A phenylalanine on one of the target's helices is the landmark of this site, with arginines nearby, a loop just beyond it and a patch of aliphatic side chains on neighboring helices. The target is a bacterial type II secretion system protein E domain-containing protein from Caulobacteraceae.

Target sequence: MTDGSRNEALISGLIDEAARAFPQVNAANLAVDRLALQDFCQQLLKSQKALDEGTRGLIVDQVCDELLGFGPIQSLMQDPGVSDILINGWDKILYEKAGRLHPFAGTFLGPEHLRAFVFRHVARAERSVNRSRPWVDVELSDGSRMHVIADPVALGGPFVSIRRFPERPFSLEDLESFGAITPQQRQWLEAAVDRRLNMIIAGAPGSGKTTLLGALLARAPGHERIVLVEDVSELKVNHPHCIKLQTRNIAHGDSEQATIRKLVRETLRMRPDRLVVGEVRGEEVFDMIAAMSIGLSGSLSTLHAGSVTGALHRLETLYASATSGQSGVDPARALRDAVNAIVYLERDAEGRRRVADIHMLGEA

Starting minibinder, 77 residues: MTKEELKKLLEEFKEYLKEEFNLDADEIDGMVDFWAAMKYGSDIGDTSYGGSTRLIYFAALPGVQVEFERFLREKSQ

Modelled complex:
């Protein structure tokens, strides 16, 4: 009998004993304390004199991770630096950490194990995935978002994508520790928030704009009313008075739609200390500039752009489009008068997210 | 409920799962039979699975339980 066959028999016996001792494992409400299960499993294996402490610990962890957690990807789910987990097959797992994709050495036991993993987590979210609707989005118990796509549209599926959301948003201190900002940049950004500079955070998709926006908002004084306007509610903000407004596309008729532009205008009636637009995409740029021009300082927004120059040109174009070119106001002048800085993010040559430039439009 | 009624209900539940999830019929049968043995006893279900298959079905137990409760709710209106 090989060591692998003996470990397999031990795991099977452990499963049987755990199921008898913790009948809650079979309940819809899985309220089993991990420490209690760990202690139980370790006591059962204590009589196995041939096992060292390290091997016993690995067996116990495997059983607990399958029963209470995320099986083979448990260590990734517990790593606060992991932002994404991509499962391209039972033995083809990638994860993103510090802005870079890495292969994960762990695997499922086979395709059946991966399918069981999907079944468990989709079922527990009270969703389904079948041949007529072979995709689903679910929220996991830790707040992460899981997407599954399967046969028949995804040949060789299922394919799983997990986007992790940290328990708390990252702070500027966290971003410094990750290397996304330098100590000098952190000092500047903190001062910029304290001085209520109007800033645009620009970069390509996946460059970390939303993460930096959240960190800046967490810096704002706790007594301020911050109004955040988003199209999709993705940003978690660690601030006691952040009010989130979200667009709605369900209502019929143009007058009943809650567009970004309409929500920005409504913000001015809310006595905000800061107006924040999650992502600038259209004519709301005019209303943002107008608010800044009448003294609503400390505004923050993000913008997709490939360069600082590109960000400026896009803002000018959106501003001009909102006036149909008839205001007589030079868009470049309007932006320069209202926006204090563009903070530009990129991925470096090694794929790490960083602030590459802080471009001042005028006197800060 | 008699054992025969329970076995009939579990066969209906298996067919429900085969319609709701992208799993092979053998996988569904195995997961439900293992779960049923753990919940109702070996004369209702089946526990004669090897090590890795047993681990996989054991990991599926909470999902089977949730879906069974959902199945019963939908059946009863």
């Amino acid at each position: 009998m090989t060591d692998g066959s003996r470990n397999e028999a031990l795991i099977s016996g452990l499963i049987d004993e755990a199921a008898r001792a913790f009948p809650q494992v079979n309940a819809a409400n899985l309220a089993v304390d991990r420490l209690a299960l760990q202690d139980f499993c370790q006591q059962l294996l204590k009589s196995q004199k041939a096992l060292d402490e390290g091997t016993r610990g690995l067996i116990v962890d495997q059983v607990c991770d399958e029963l209470l957690g995320f099986g083979p990807i448990q260590s990734l789910m517990q790593d606060p630096g992991v932002s994404d987990i991509l499962i391209n097959g039972w033995d083809k797992i990638l994860y993103e950490k510090a802005g870079r994709l890495h292969p994960f050495a762990g695997t499922f036991l086979g395709p059946e194990h991966l399918r069981a993993f999907v079944f468990r987590h989709v079922a527990r979210a009270e969703r389904s995935v079948n041949r007529s609707r072979p995709w689903v989005d679910v929220e996991l118990s830790d707040g992460s978002r899981m997407h599954v796509i399967a046969d028949p549209v995804a040949l060789g599926g299922p394919f799983v994508s997990i986007r992790r959301f940290p328990e708390r948003p990252f702070s500027l201190e966290d971003l410094e520790s990750f290397g996304a900002i330098t100590p000098q940049q952190r000092q500047w950004l903190e001062a910029a928030v304290d001085r209520r500079l109007n800033m645009i955070i620009a970069g390509a998709p996946g460059s970390g704009k939303t993460t930096l926006l959240g960190a800046l908002l967490a810096r704002a004084p706790g007594h301020e009313r911050i109004v955040l306007v988003e199209d999709v509610s993705e940003l978690k903000v660690n601030h006691p008075h952040c009010i989130k407004l979200q667009t709605r596309n369900i209502a019929h008729g143009d007058s009943e739609q809650a567009t970004i532009r309409k929500l920005v205008r409504e913000t001015l009636r809310m006595r905000p200390d800061r107006l924040v637009v999650g992502e600038v995409r259209g004519e709301e740029v005019f209303d943002m500039i107008a608010a800044m021009s009448i003294g609503l300082s400390g505004s923050l927004s993000t913008l997709h752009a490939g360069s600082v120059t590109g960000a400026l040109h896009r803002l000018e174009t959106l501003y001009a489009s909102a006036t149909s070119g008839q205001s007589g106001v030079d868009p470049a002048r309007a932006l320069r008068d209202a926006v204090n800085a563009i903070v530009y993010l990129e991925r470096d040559a090694e794929g790490r997210r960083r602030v590459a430039d802080i471009h001042m439009l005028g006197e800060a | 409920m008699t054992k025969e009624e329970l076995k009939k209900l579990l066969e209906e539940f298996k067919e429900y799962l085969k319609e709701e999830f992208n799993l092979d019929a053998d996988e569904i049968d195995g997961m439900v039979d293992f779960w049923a043995a753990m919940k109702y006893g070996s004369d209702i279900g089946d526990t004669s699975y090897g090590g890795s298959t047993r681990l996989i079905y054991f990991a599926a137990l909470p999902g089977v339980q949730v879906e069974f409760e959902r199945f019963l709710r939908e059946k009863s209106q």

Every structure and change in binding described here is computed, not measured. The binder meets that phenylalanine, target F119, with its second and third helices and the loop after its first. Each variant is made from the template, the best design so far, and compared with it.

What happens when the binder's third helix takes R to W at position 70?

Result: Predicted affinity is far lower, and arginine stays. Arginine only grazes target E126, R127 and S128, whereas tryptophan presses against them. Binder E20 loses its hydrogen bonds to target S128 and V129, and the backbone of binder residues 18 to 20 bonds to target R131 instead. The bulky ring seems to shift how the binder meets this loop.

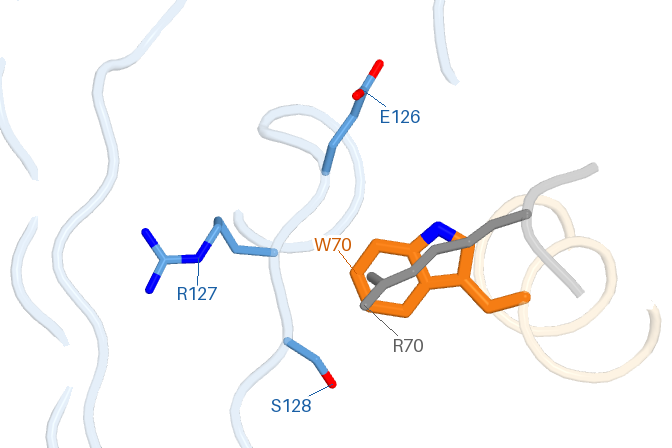
R to W at position 70, with the old side chain in gray, the new in orange, and target E126, R127 and S128 in blue. Throughout, dashed lines are the polar contacts of just the one model drawn; a bond that most other predictions lack is treated as absent in the text.

Does shortening an acid, E to D at position 69, matter?

Result: Predicted binding is unchanged, and so is the template. Glutamate brushes target A28 and aspartate makes no lasting contact, so there is probably little to lose.

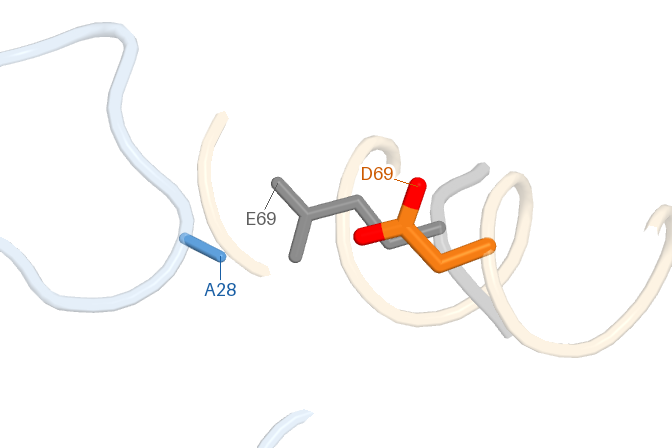
E to D at position 69, with target A28.

What about removing a charge, with E to Q at position 67?

Result: Predicted binding is improved, and this variant becomes the template. Glutamate rests against target F119 and A123. Glutamine leaves F119, keeps A123 and hydrogen-bonds to the backbone of A123 and R127. Elsewhere, binder G51 gains a backbone hydrogen bond to target S12. The benefit may come from the new bonds or from shedding a negative charge near target E126.

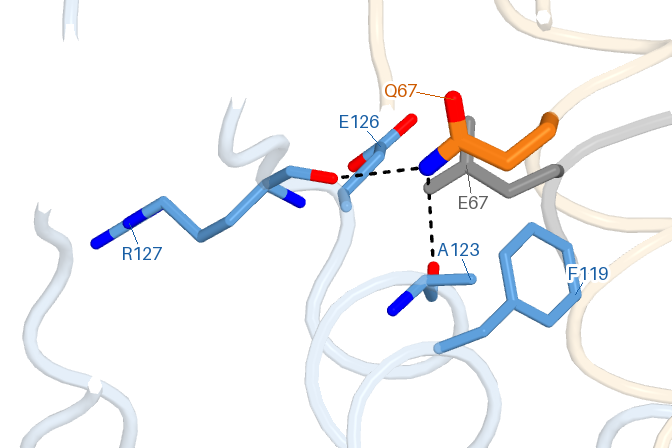
E to Q at position 67, with target F119, A123, E126 and R127.

How does the same exchange fare in the first helix, as E to Q at position 20?

Result: Predicted affinity is about the same, so E20 stays. Both residues hydrogen-bond to target S128 and pair backbone to backbone with target V129, neither of which requires a charge.

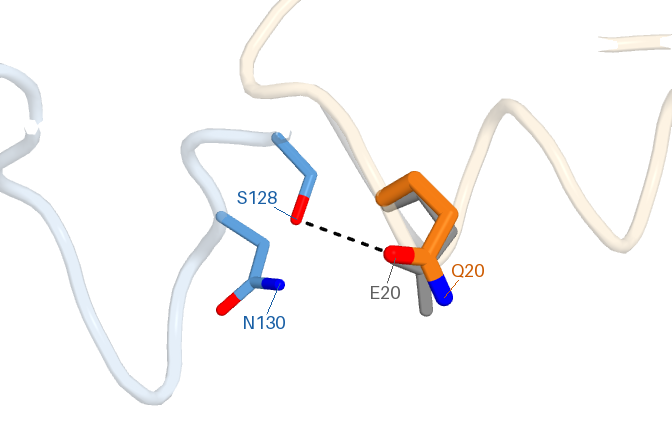
E to Q at position 20, with target S128 and N130.

And if the binder's loop gains a charge, through N to D at position 22?

Result: Predicted binding holds level, and the template keeps asparagine. Aspartate preserves the backbone pairing with target V129, but gives up packing against target N130 and a hydrogen bond to the backbone of target D151, whose like charge lies close. The contacts do not explain why this is tolerated.

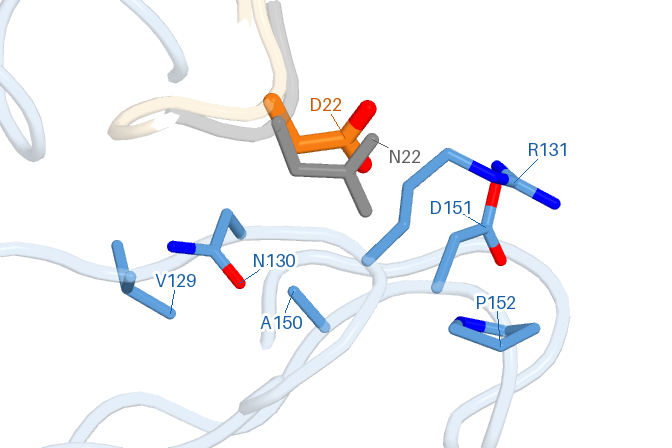
N to D at position 22, with target V129, N130 and D151.

What does a hydroxyl do, introduced by V to T at position 66?

Result: It makes no appreciable difference to predicted affinity and is not kept. Threonine, shaped much like valine, still lies against target E126 and adds target R124, while binder A59 loses touch with target E66.

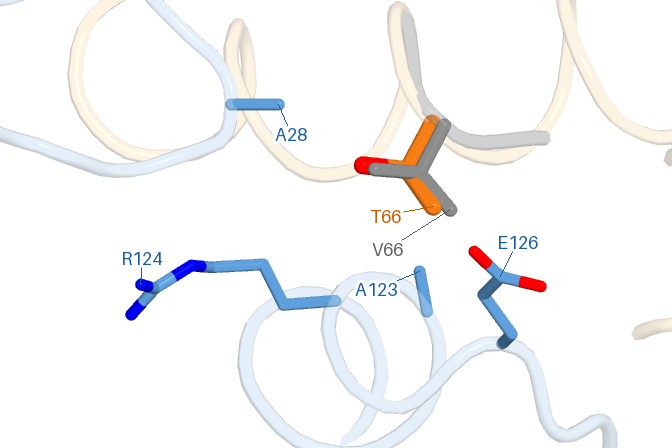
V to T at position 66, with target A28, A123, R124 and E126.

What follows from Q to V at position 67?

Result: Predicted binding is unchanged, and glutamine remains. Valine loses the hydrogen bonds to the target backbone but packs against target F119 and A123, while binder R70 gains a bond to target S128. Since either neutral residue serves, removing glutamate's charge may matter more than glutamine's particular bonds.

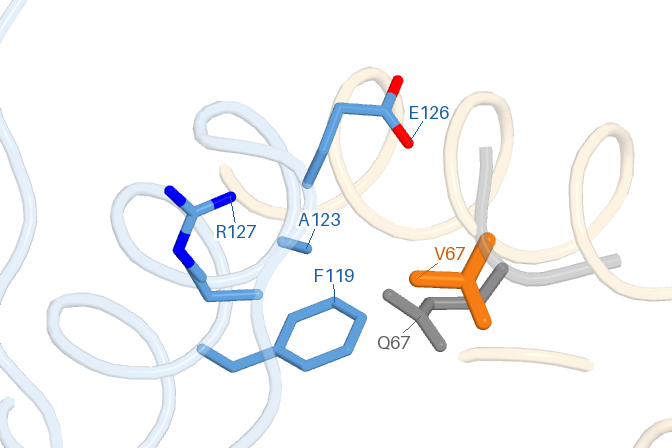
Q to V at position 67, with target F119, A123, E126 and R127.

How is an aromatic ring received, with E to Y at position 20?

Result: The mutation is predicted to weaken binding and is dropped. Tyrosine keeps the backbone pairing with target V129 and still touches target S128, but no longer hydrogen-bonds to it. The ring's bulk may sit poorly beside this loop, though the contacts alone do not establish that.

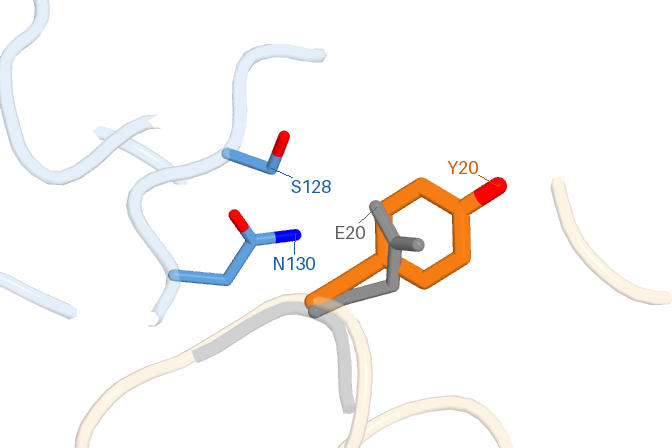
E to Y at position 20, with target S128 and N130.

What comes of trading an acid for a hydrocarbon, D to L at position 24?

Result: Predicted affinity stays where it is, as does the template. A salt bridge to target R115 gives way to packing against R115 and F119, while binder N22 loses its hydrogen bonds to target V129 and D151. Gains and losses plausibly cancel.

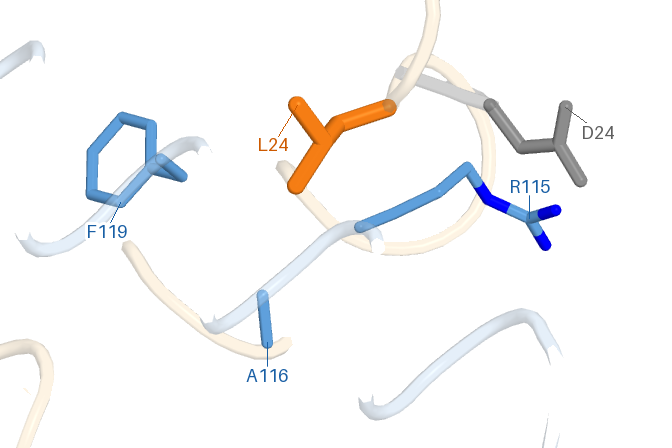
D to L at position 24, with target R115, A116 and F119.

What is the effect of a larger side chain, A to V at position 60?

Result: Predicted affinity is higher, and V60 joins Q67 in the template. Both alanine and valine contact target F119, but valine offers more nonpolar surface and probably fits the ring more snugly. Nearby, binder L61 moves from target N26 to A28, and binder P62 reaches target L30.

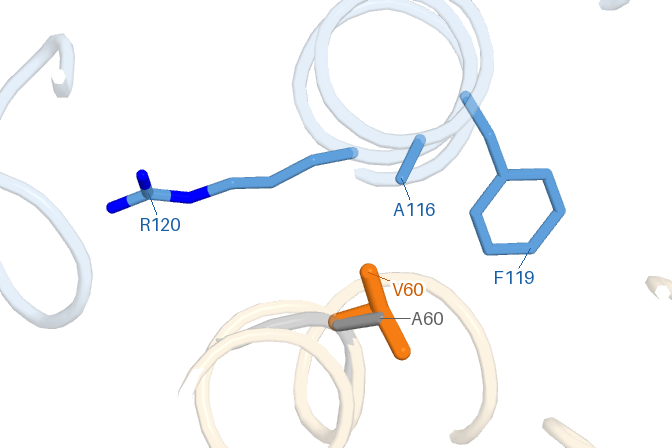
A to V at position 60, with target A116, F119 and R120.

Does a positive charge, from V to K at position 66, change anything?

Result: Predicted binding is much the same, so valine stays. Lysine lies against target R124 and E126 as valine does, and forms no salt bridge. With threonine also tolerated, this position appears undemanding.

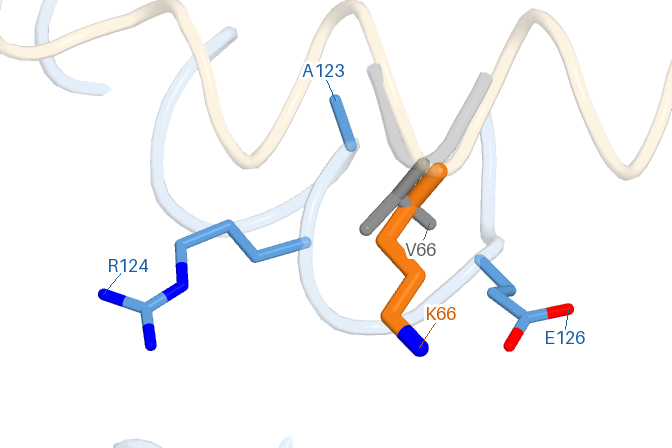
V to K at position 66, with target A123, R124 and E126.

What if one hydrophobic residue replaces another, F to L at position 21?

Result: This is predicted to impair binding severely, and phenylalanine is retained. Its ring spans target F119, V122, A123 and S128, whereas leucine reaches only F119. Binder E20 also loses its bonds to target S128 and V129. The ring likely both fills the space between the target's helix and loop and holds its own neighbor in place.

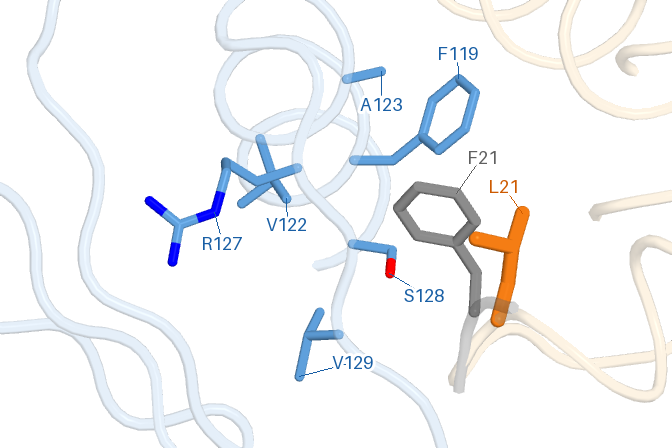
F to L at position 21, with target F119, V122, A123 and S128.

How does a polar residue of similar size compare, in L to N at position 55?

Result: Predicted binding is greatly reduced, so leucine stays. Leucine nestles among target I11, I15, Q62, V63, E66 and L67, and asparagine retains only I15. Hydrogen bonds from binder G51 and S52 to target S12 and E8 also vanish. An amide is presumably a poor match for this largely nonpolar pocket.

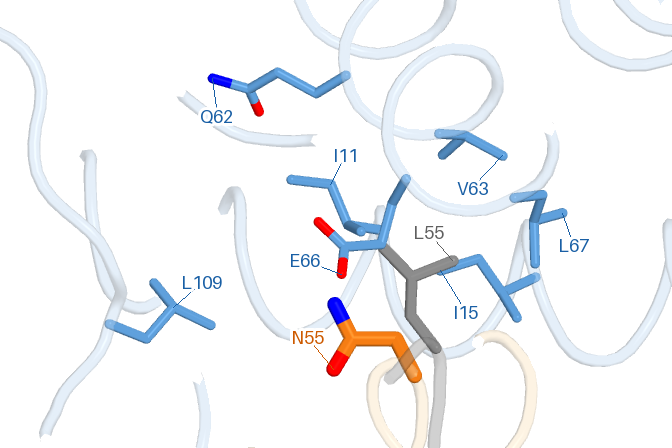
L to N at position 55, with target I11, I15, Q62, V63, E66 and L67.

Where does P to E at position 62 lead?

Result: Predicted affinity is essentially unchanged, and proline remains. Its packing against target A28, L30 and R124 is exchanged for a salt bridge to R124, and the backbone of binder A59 bonds to target R120. The trade appears even.

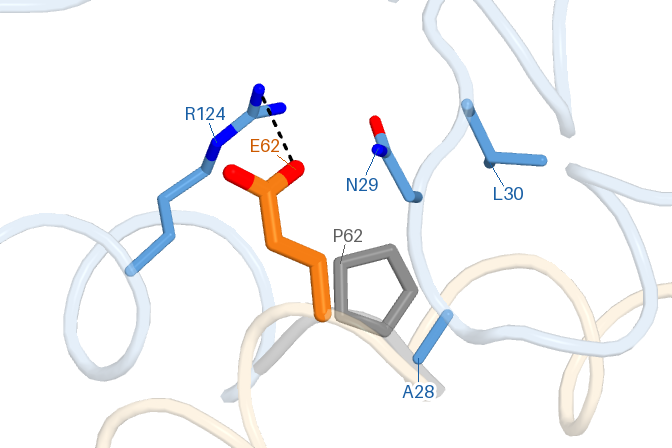
P to E at position 62, with target A28, N29, L30 and R124.

What does a small polar side chain do, with E to S at position 20?

Result: Predicted binding is unaffected, and the template keeps glutamate. Serine loses both the hydrogen bond and the packing with target S128, leaving the backbone pairing with target V129. The S128 bond therefore looks dispensable, and its loss alone is unlikely to explain tyrosine's penalty.

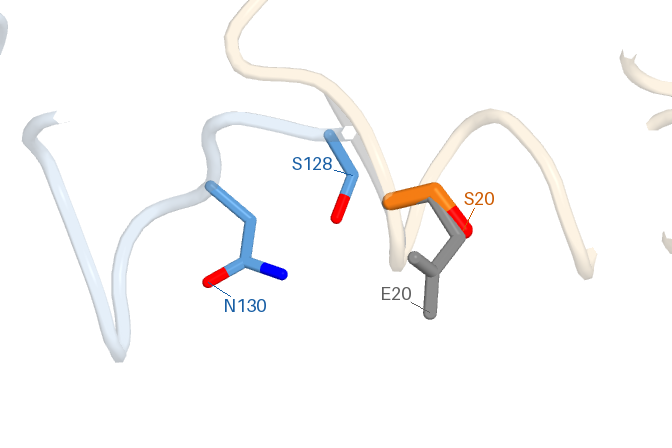
E to S at position 20, with target S128 and N130.

The best design overall carries E to Q at position 67 and A to V at position 60. Its predicted affinity is far higher than the starting design's, and its interface is modelled with confidence.

Final sequence: MTKEELKKLLEEFKEYLKEEFNLDADEIDGMVDFWAAMKYGSDIGDTSYGGSTRLIYFAVLPGVQVQFERFLREKSQ

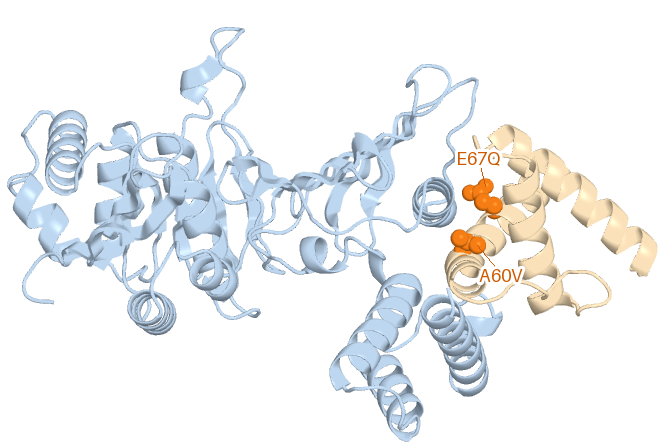
The final complex, with the target in pale blue, the binder in pale orange and the mutated side chains as orange spheres.

The predictions favor a binder with two hydrophobic anchors: phenylalanine at position 21 against target F119, V122 and A123, and leucine at 55 in the pocket around target I11, I15 and V63. They also favor valine over alanine at 60, against target F119, and a neutral residue, glutamine or valine, at 67. Binder positions 20 and 22 pair with target V129 through their backbones and accept the non-aromatic polar side chains tried, while 24, 62, 66 and 69 tolerate their tested substitutions. The changes to avoid, as modelled, are shrinking the ring at 21 to leucine, making 55 polar, and placing a large aromatic at 20 or 70, beside the target loop that carries S128.